# Tuning a nanobody against a bacterial ferredoxin-domain protein

The target is a (2Fe-2S) ferredoxin domain-containing protein from Chloroflexota: MTDETNEDLSEARAEAERRGVGDYGRHVFICTGPDCTTPEEGTAAWTRLKRAVGELNARDDEPPIYRTKVGCLRICESGPVAVVYPEGRWYAGLDPEALDRVIAEDLGEGRPVPEHLIGENPLSLED

The starting binder is a nanobody: QVQLQESGGGLVQPGGSLRLSCAASGTRVVLISAGWYRQAPGKERELVASIDLFDTTNYAESVEGRFTISRDNVKNTLYLQMNSLKPEDTAMYYCRDDIRESWGQGTQVTVSS

Structure prediction before any mutation:
């Protein structure tokens, strides 16, 4: 029964490969509501993040930044809320100006944006 | 750290054209909100044109219809096309990254006969 289960997943594996799963260096998740922020604010933040990440990834000289919108990051206060991995930097209050700073300074240059940082939990594989 | 370098200034006759460039360099740079400012001798620095991530532009009334701001995301370069230049446009022109609040060193534009 080995290949029937794998065949059922073969299209998903092909899509994951086409999307670059396994090849990106950082991953940003952003909560778009409705519990962390309004649907209007959440949609605007997602639209802005999508465009900015596309521009950050336009150059081939660094691993891509992956982006995902989510309905909930369990922080239901002062949204939009985002987290950047593997650094595990959690941000809140991401109005357009704050989001632009996170994009430019963290996603781009790898530096935290302390004014909007609400927590840190780096993830790493233990040897 | 982002650094900005302007170029393309010079001496031109009234009615002439110039194209200014602002090259942004640094680790993985994106110009999300940026603009051109100018400062004539004895005057305060003023906004000339701005552009955002979605290519939405704003212009000072004194230059609207004559100047065009644009950006090249692959080169991380901001441009200002200046047409129908007037003596009043004579100034040092500065590029600014609004997010990082950083400035270039400027390029001189002189419009005279």
């Amino acid at each position: 029964m080995t290949d029937e289960t794998n065949e059922d997943l073969s299209e998903a594996r092909a899509e994951a490969e086409r999307r670059g799963v396994g090849d990106y260096g950082r991953h940003v998740f952003i909560c778009t509501g409705p519990d962390c922020t309004t649907p209007e604010e959440g949609t605007a933040a997602w639209t802005r993040l999508k465009r900015a990440v596309g521009e950050l990834n336009a150059r081939d000289d660094e691993p891509p930044i992956y982006r995902t919108k989510v309905g909930c990051l369990r922080i239901c206060e002062s949204g939009p809320v985002a987290v950047v991995y593997p650094e595990g930097r959690w941000y809140a209050g991401l109005d357009p100006e704050a989001l632009d700073r996170v994009i430019a300074e963290d996603l781009g240059e790898g530096r935290p944006v302390p004014e909007h940082l609400i927590g840190e939990n780096p993830l790493s594989l233990e040897d | 750290q982002v650094q900005l370098q302007e170029s393309g200034g010079g001496l031109v006759q009234p009615g002439g054209s110039l194209r200014l460039s602002c090259a942004a360099s640094g680790t993985r740079v994106v110009l999300i909100s940026a603009g051109w400012y100018r400062q004539a001798p004895g005057k305060e620095r003023e906004l000339v044109a701005s552009i955002d991530l979605f290519d939405t532009t704003n212009y000072a009334e004194s230059v609207e219809g004559r100047f065009t701001i644009s950006r090249d995301n692959v080169k991380n370069t901001l441009y200002l096309q200046m047409n129908s230049l007037k003596p009043e446009d004579t100034a040092m022109y500065y590029c600014r990254d609004d997010i990082r609040e950083s400035w270039g060193q400027g390029t001189q534009v002189t419009v005279s006969s």

The site spans two target helices, one bearing Arg48, Arg51 and Leu56, the other Asp100 and Ala104, plus a loop around Glu62. All structures and changes in binding here are predictions, not measurements. Numbering is sequential along each chain. Mutations are always in the binder, and each candidate is compared with the working design, the best so far.

## The CDR loops across the helices

What happens with p.Ile32Pro in CDR1 and p.Arg100Thr in CDR3? Predicted binding is greatly reduced, and no reliable complex emerges. Ile32 rests on target Asp100, Ile103 and Ala104, while binder Arg100 forms a salt bridge with target Glu109. Proline constrains the backbone and threonine has no charge, so either could be responsible.

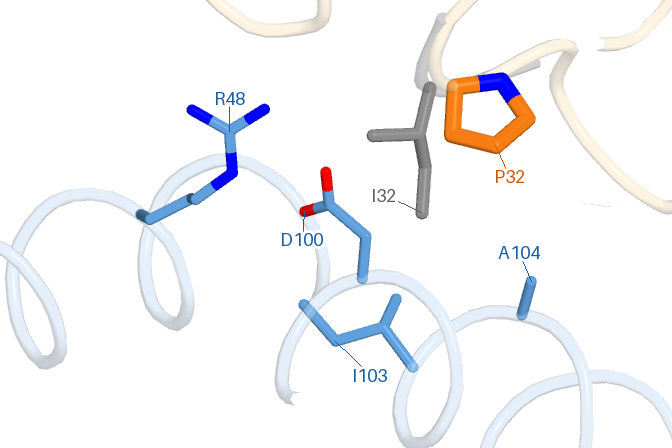
The p.Ile32Pro variant overlaid on the earlier pose near target Asp100, Ile103 and Ala104, with the old side chain gray, the new orange and target residues blue. These views use one predicted model apiece and draw its polar contacts as dashes; the description keeps to bonds found in a majority of the models.

How do p.Arg28Tyr and p.Ile32Val, both in CDR1, fare? They are expected to hurt badly, leaving the placement uncertain. Arg28 hydrogen-bonds to target Asn57 and the backbone of Leu56 and Pro63, and pairs with Glu62. Tyrosine probably cannot reproduce that network, and valine offers less packing surface than isoleucine.

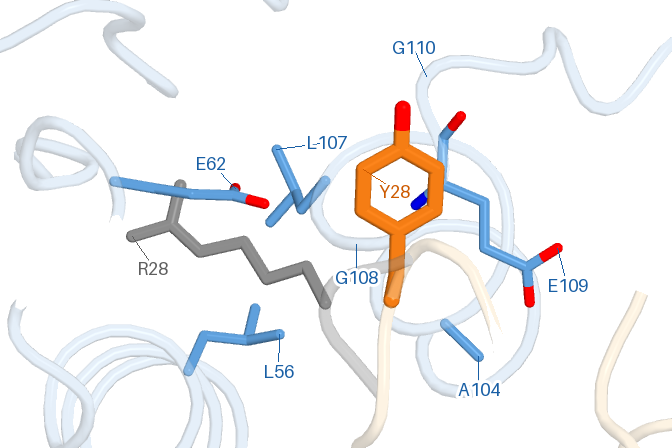
An overlay of p.Arg28Tyr on the earlier pose near target Leu56 and Glu62.

And p.Ile32Val with p.Leu53Phe in CDR2? This candidate is far inferior by the score, with no dependable pose. Leu53 lies against target Arg48, Arg51 and Ala52, where a ring may be too bulky, but valine could also be to blame.

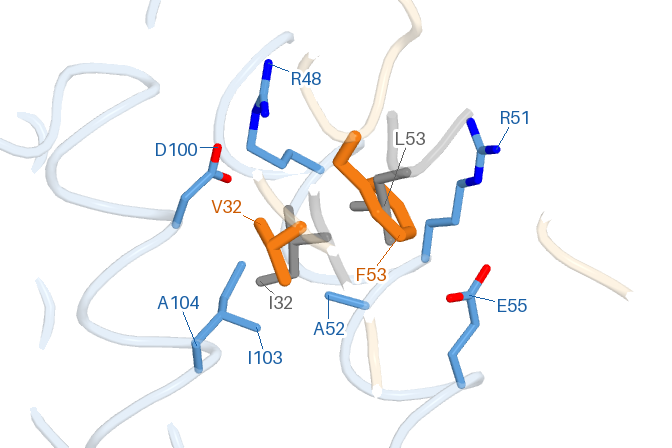
Mutations p.Leu53Phe and p.Ile32Val near target Arg51, Ala52 and Ile103.

What about p.Leu53Ser with p.Ile99Leu in CDR3? Predicted affinity decreases sharply, and the complex is unresolved. Serine gives up leucine's nonpolar bulk, while the other mutation reshapes a side chain touching target Asp100 and Arg101. Their effects cannot be separated.

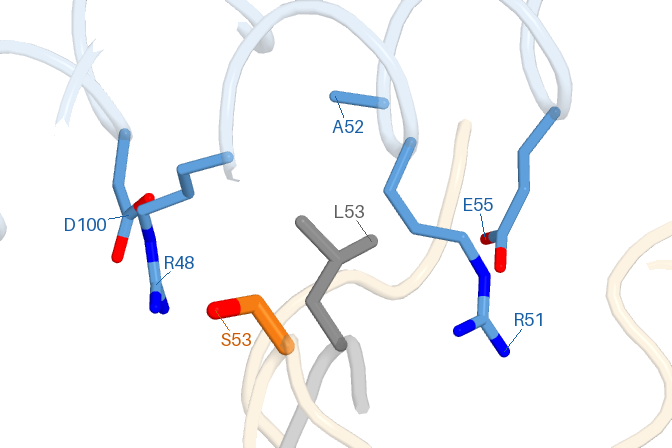
An overlay of p.Leu53Ser on the earlier pose near target Arg48, Arg51 and Ala52.

## Around target Asp100 and Glu109

What do p.Ser33Arg in CDR1 and p.Ile99Thr do? Predicted binding is improved, and both enter the working design. Ser33 has no stable contact, whereas Arg33 reaches target Asp100 to form a salt bridge, despite nearby positive Arg48. Thr99 keeps isoleucine's packing partners. The bridge is a plausible cause, though neither mutation is tested alone.

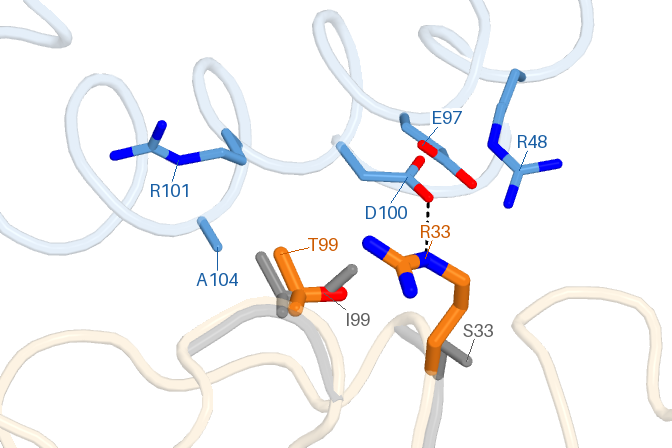
Mutations p.Ser33Arg and p.Ile99Thr near target Arg48, Asp100 and Arg101.

Where do p.Thr27Arg in CDR1 and p.Thr99Glu lead? The pair is predicted to impair binding. Unlike the glancing Thr27, Arg27 bonds to target Glu62 and the Glu109 backbone. Glu99 gains a hydrogen bond to the target's Arg101 backbone but sits near negative Asp100 and Glu105, and binder Arg100 loses hold of target Ala104. Repulsion may outweigh the new bonds.

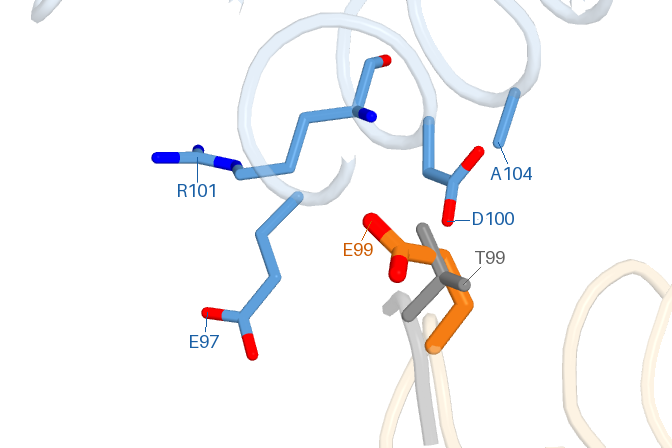
Mutation p.Thr99Glu near target Asp100 and Arg101.

## CDR1 and CDR2 along the target surface

How does p.Phe54Leu in CDR2 compare? Predicted binding is essentially unchanged, and the working design keeps phenylalanine. Leucine still touches target Thr47 and Arg51 but leaves Arg48, which now pairs with binder Asp52. The ring appears dispensable.

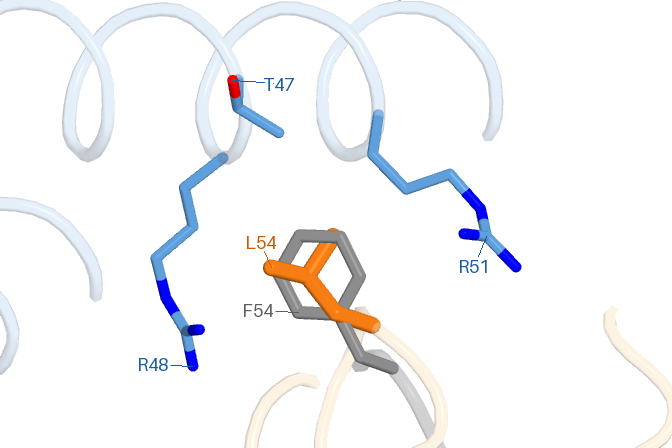
Mutation p.Phe54Leu near target Thr47, Arg48 and Arg51.

What follows from p.Leu53Ile with p.Thr99Gly? Predicted affinity decreases. Ile53 extends its packing to target Glu55, and binder Val29, Asn73 and Asn76 gain hydrogen bonds to target Arg59. Gly99, however, only grazes target Arg101 and Glu105, and losing threonine's packing may cost more than those gains repay.

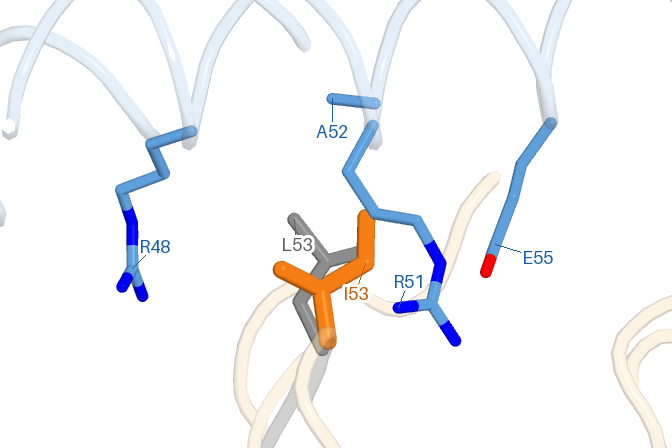
Mutation p.Leu53Ile near target Arg51, Ala52 and Glu55.

How about p.Arg28Gly and p.Ile32Asp? Predicted binding falls steeply, with no trustworthy arrangement. Glycine removes the side chain lying along target Leu56, Glu62 and Ile65. Aspartate would place negative charge on a partly nonpolar patch beside target Asp100. Both look costly.

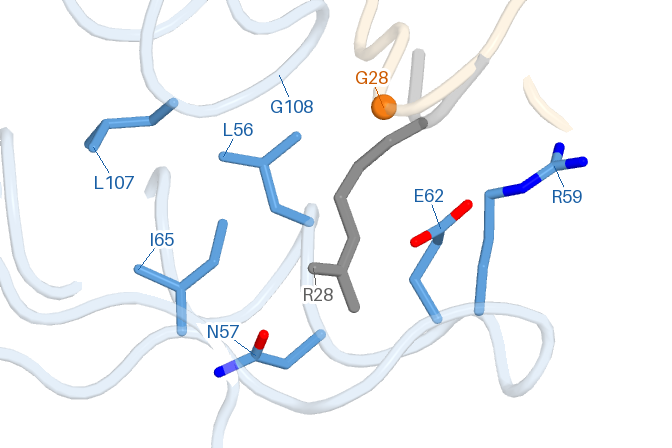
An overlay of p.Arg28Gly on the earlier pose near target Leu56, Glu62 and Ile65.

What does p.Leu53Ile do alone? It is superior by the score and joins the working design. Isoleucine keeps the backbone hydrogen bond to target Arg51 and the packing on Arg51 and Ala52, and adds Glu55. Its branching seems to fit this helix better, which points to Gly99 as the liability in the earlier pairing.

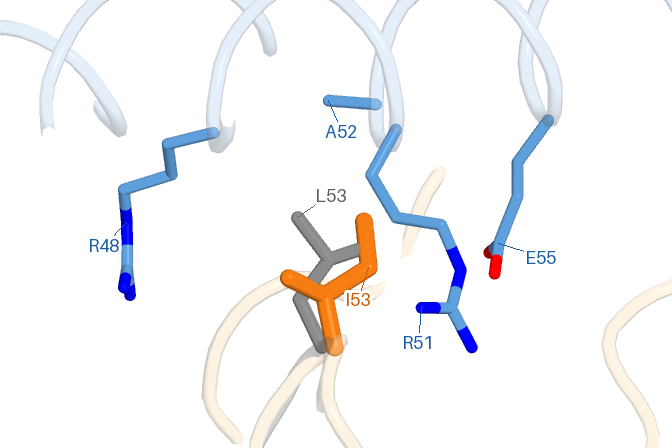
Mutation p.Leu53Ile beside target Arg48, Arg51, Ala52 and Glu55.

What comes of p.Val30Ile and p.Leu31Phe in CDR1? They are expected to hurt severely, and no convincing complex forms. Val30 touches target Leu56, while Leu31 has no lasting target contact. A ring at 31 might distort the loop, but the contacts cannot settle this.

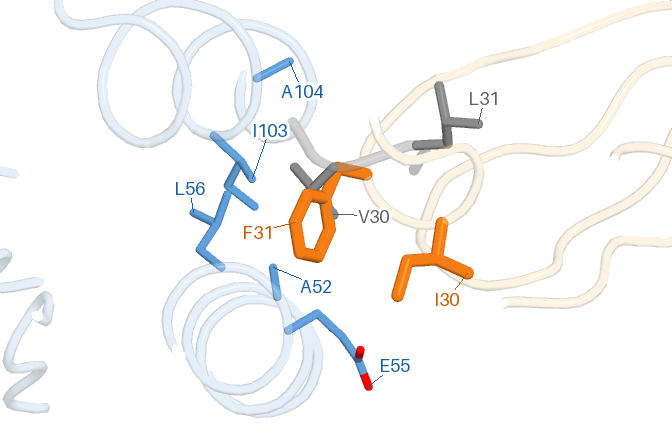
Mutations p.Val30Ile and p.Leu31Phe near target Leu56 and Ile103.

And p.Arg28Ser with p.Arg100His? Predicted binding is much reduced, and the pose is uncertain. Serine is probably too short for Arg28's hydrogen bonds. Histidine, usually neutral, would poorly replace binder Arg100's salt bridge to target Glu109.

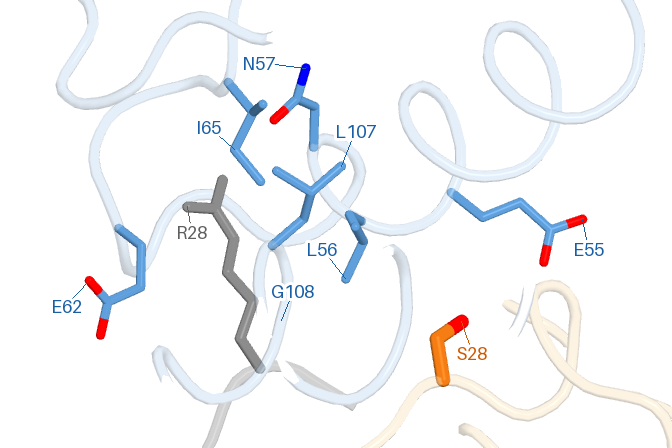
An overlay of p.Arg28Ser on the earlier pose near target Leu56, Asn57 and Glu62.

What is the effect of p.Phe54Gly? Predicted affinity decreases greatly. Packing on target Thr47, Arg48 and Arg51 dwindles to a brush with Arg51, although binder Asp52 and Ile53 pick up Arg48. Since leucine is tolerated, the position seems to need nonpolar bulk, or a backbone less flexible than glycine's.

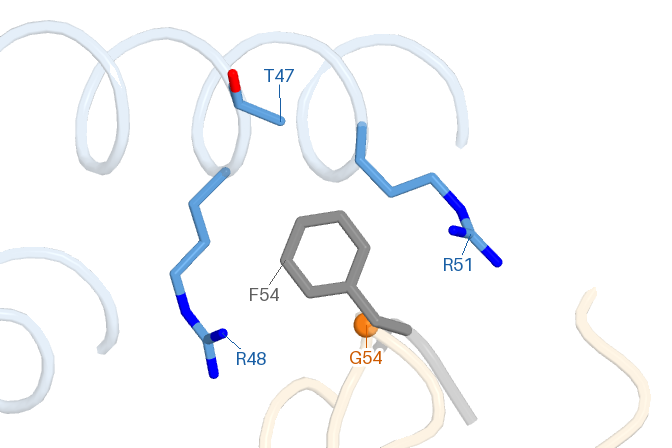
Mutation p.Phe54Gly near target Thr47, Arg48 and Arg51.

How do p.Ala34Met in CDR1 and p.Ile53Leu perform? The candidate is far inferior by the score and has no credible pose. Restoring leucine reverses an earlier gain, but Leu53 has supported a complex before. Suspicion falls on methionine, which may crowd the nanobody itself, as Ala34 makes no steady target contact.

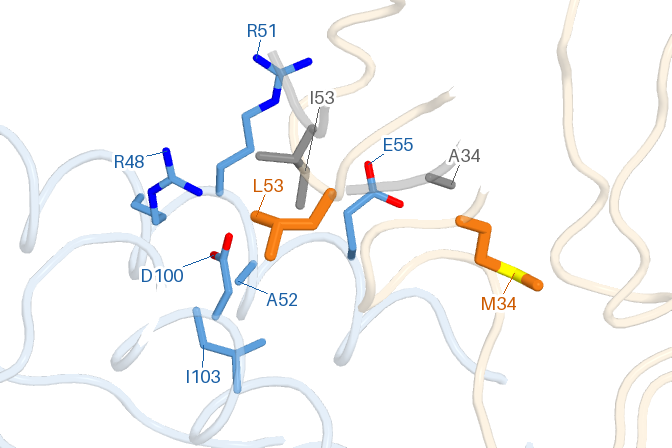
Mutations p.Ala34Met and p.Ile53Leu near target Arg51, Glu55 and Asp100.

What if p.Val30Ile accompanies p.Phe54Leu? Predicted affinity increases, and the working design takes both. Where valine touches only target Leu56, Ile30 also reaches Ala52, Glu55 and Arg59. Leu54 retains just Arg51, while binder Asp52 and Ile53 engage target Arg48 and binder Arg100 leaves target Ala104. Because p.Phe54Leu was neutral on an earlier background, fuller packing by Ile30 is the likelier cause, and Phe31 the likelier problem earlier.

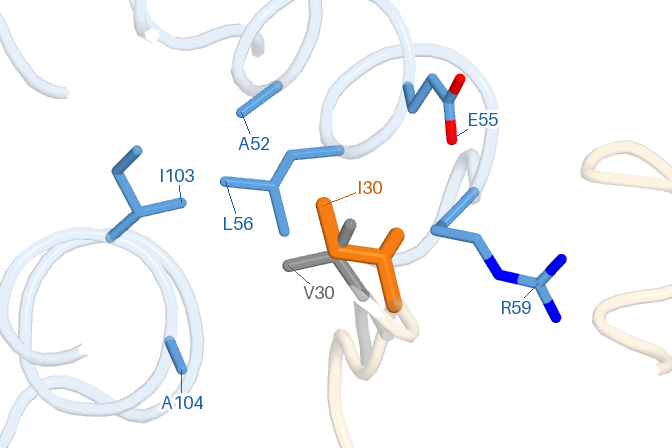
Mutation p.Val30Ile near target Ala52, Glu55, Leu56 and Arg59.

## The polar contacts of CDR1 and CDR2

What does p.Arg33Asn bring? It is predicted to impair binding heavily, leaving no well-defined complex. Short, neutral asparagine cannot form the salt bridge to target Asp100, which suggests that this bridge matters more than any repulsion from Arg48.

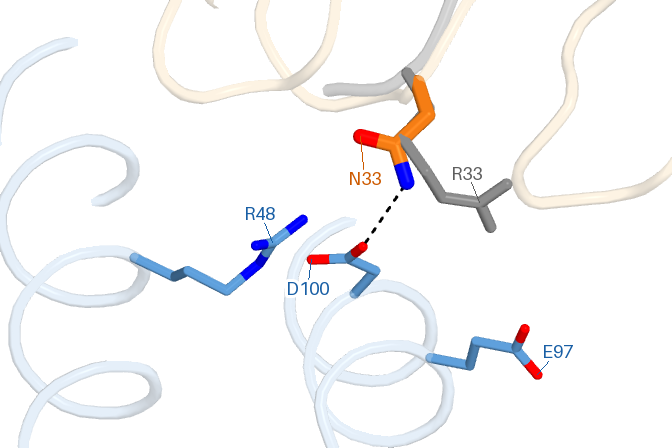
Mutation p.Arg33Asn near target Arg48, Glu97 and Asp100.

How does p.Arg28Lys fare? Predicted binding is reduced. Lysine pairs with target Glu62 and touches Asp60 and Gly108, but loses the hydrogen bonds to Leu56, Asn57 and Pro63. Charge alone seems insufficient, since arginine's flat guanidinium group can bond in several directions at once.

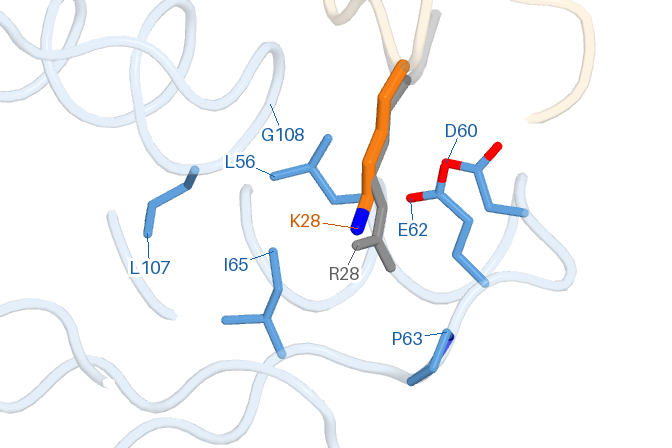
Mutation p.Arg28Lys near target Asp60, Glu62 and Gly108.

What about p.Ile30Tyr with p.Asp52Gln in CDR2? Predicted affinity drops sharply, with no reliable placement. Tyrosine may overfill Ile30's space against target Ala52 and Leu56, while glutamine removes the charge that pairs with target Arg48. Either could explain the result.

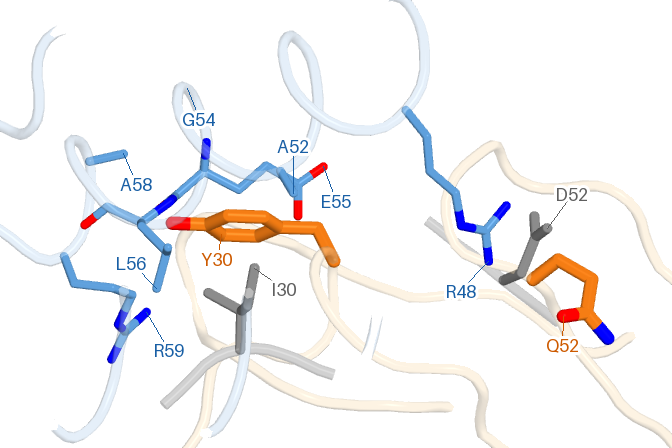
An overlay of p.Ile30Tyr and p.Asp52Gln on the earlier pose near target Arg48, Ala52 and Leu56.

## What the target wants

The best design carries p.Val30Ile, p.Ser33Arg, p.Leu53Ile, p.Phe54Leu and p.Ile99Thr. Its modelled interface is confident, and its predicted binding is far better than at the start.

Its sequence is: QVQLQESGGGLVQPGGSLRLSCAASGTRVILIRAGWYRQAPGKERELVASIDILDTTNYAESVEGRFTISRDNVKNTLYLQMNSLKPEDTAMYYCRDDTRESWGQGTQVTVSS

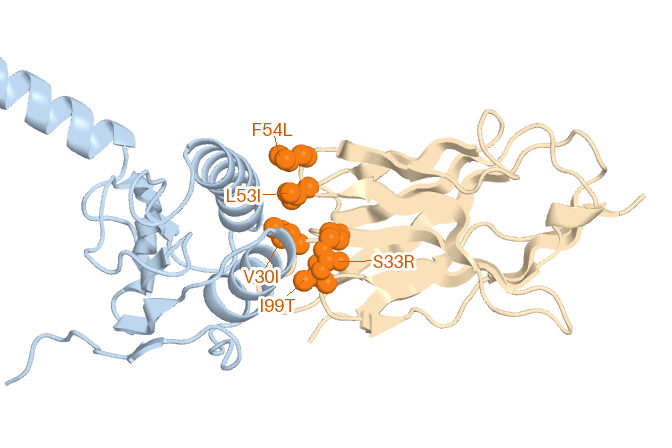
The final complex, with the target pale blue, the binder pale orange and side chains that differ from the start as orange spheres.

The predictions favor branched nonpolar side chains against the helices: Ile30 on target Leu56, Ile53 on Arg51 and Ala52, and leucine or phenylalanine at binder position 54 on Arg51. Ile32 covers target Ile103 and Ala104, though it is never mutated alone. A modest side chain such as Thr99 suits target Asp100 and Arg101.

Around this packing, they favor Arg28 for its hydrogen bonds to target Leu56, Asn57 and Pro63, and Arg33 for its bridge to target Asp100. Binder Asp52, Asp55, Arg71 and Arg100 pair with target Arg48, Arg51, Glu55 and Glu109, respectively.

The predictions argue against replacing Arg28 or Arg33, and against glycine at 54 or 99. With less certainty, because these mutations come in pairs, they also discourage bulky residues at 30, 31, 34 and 53, and negative charge near target Asp100.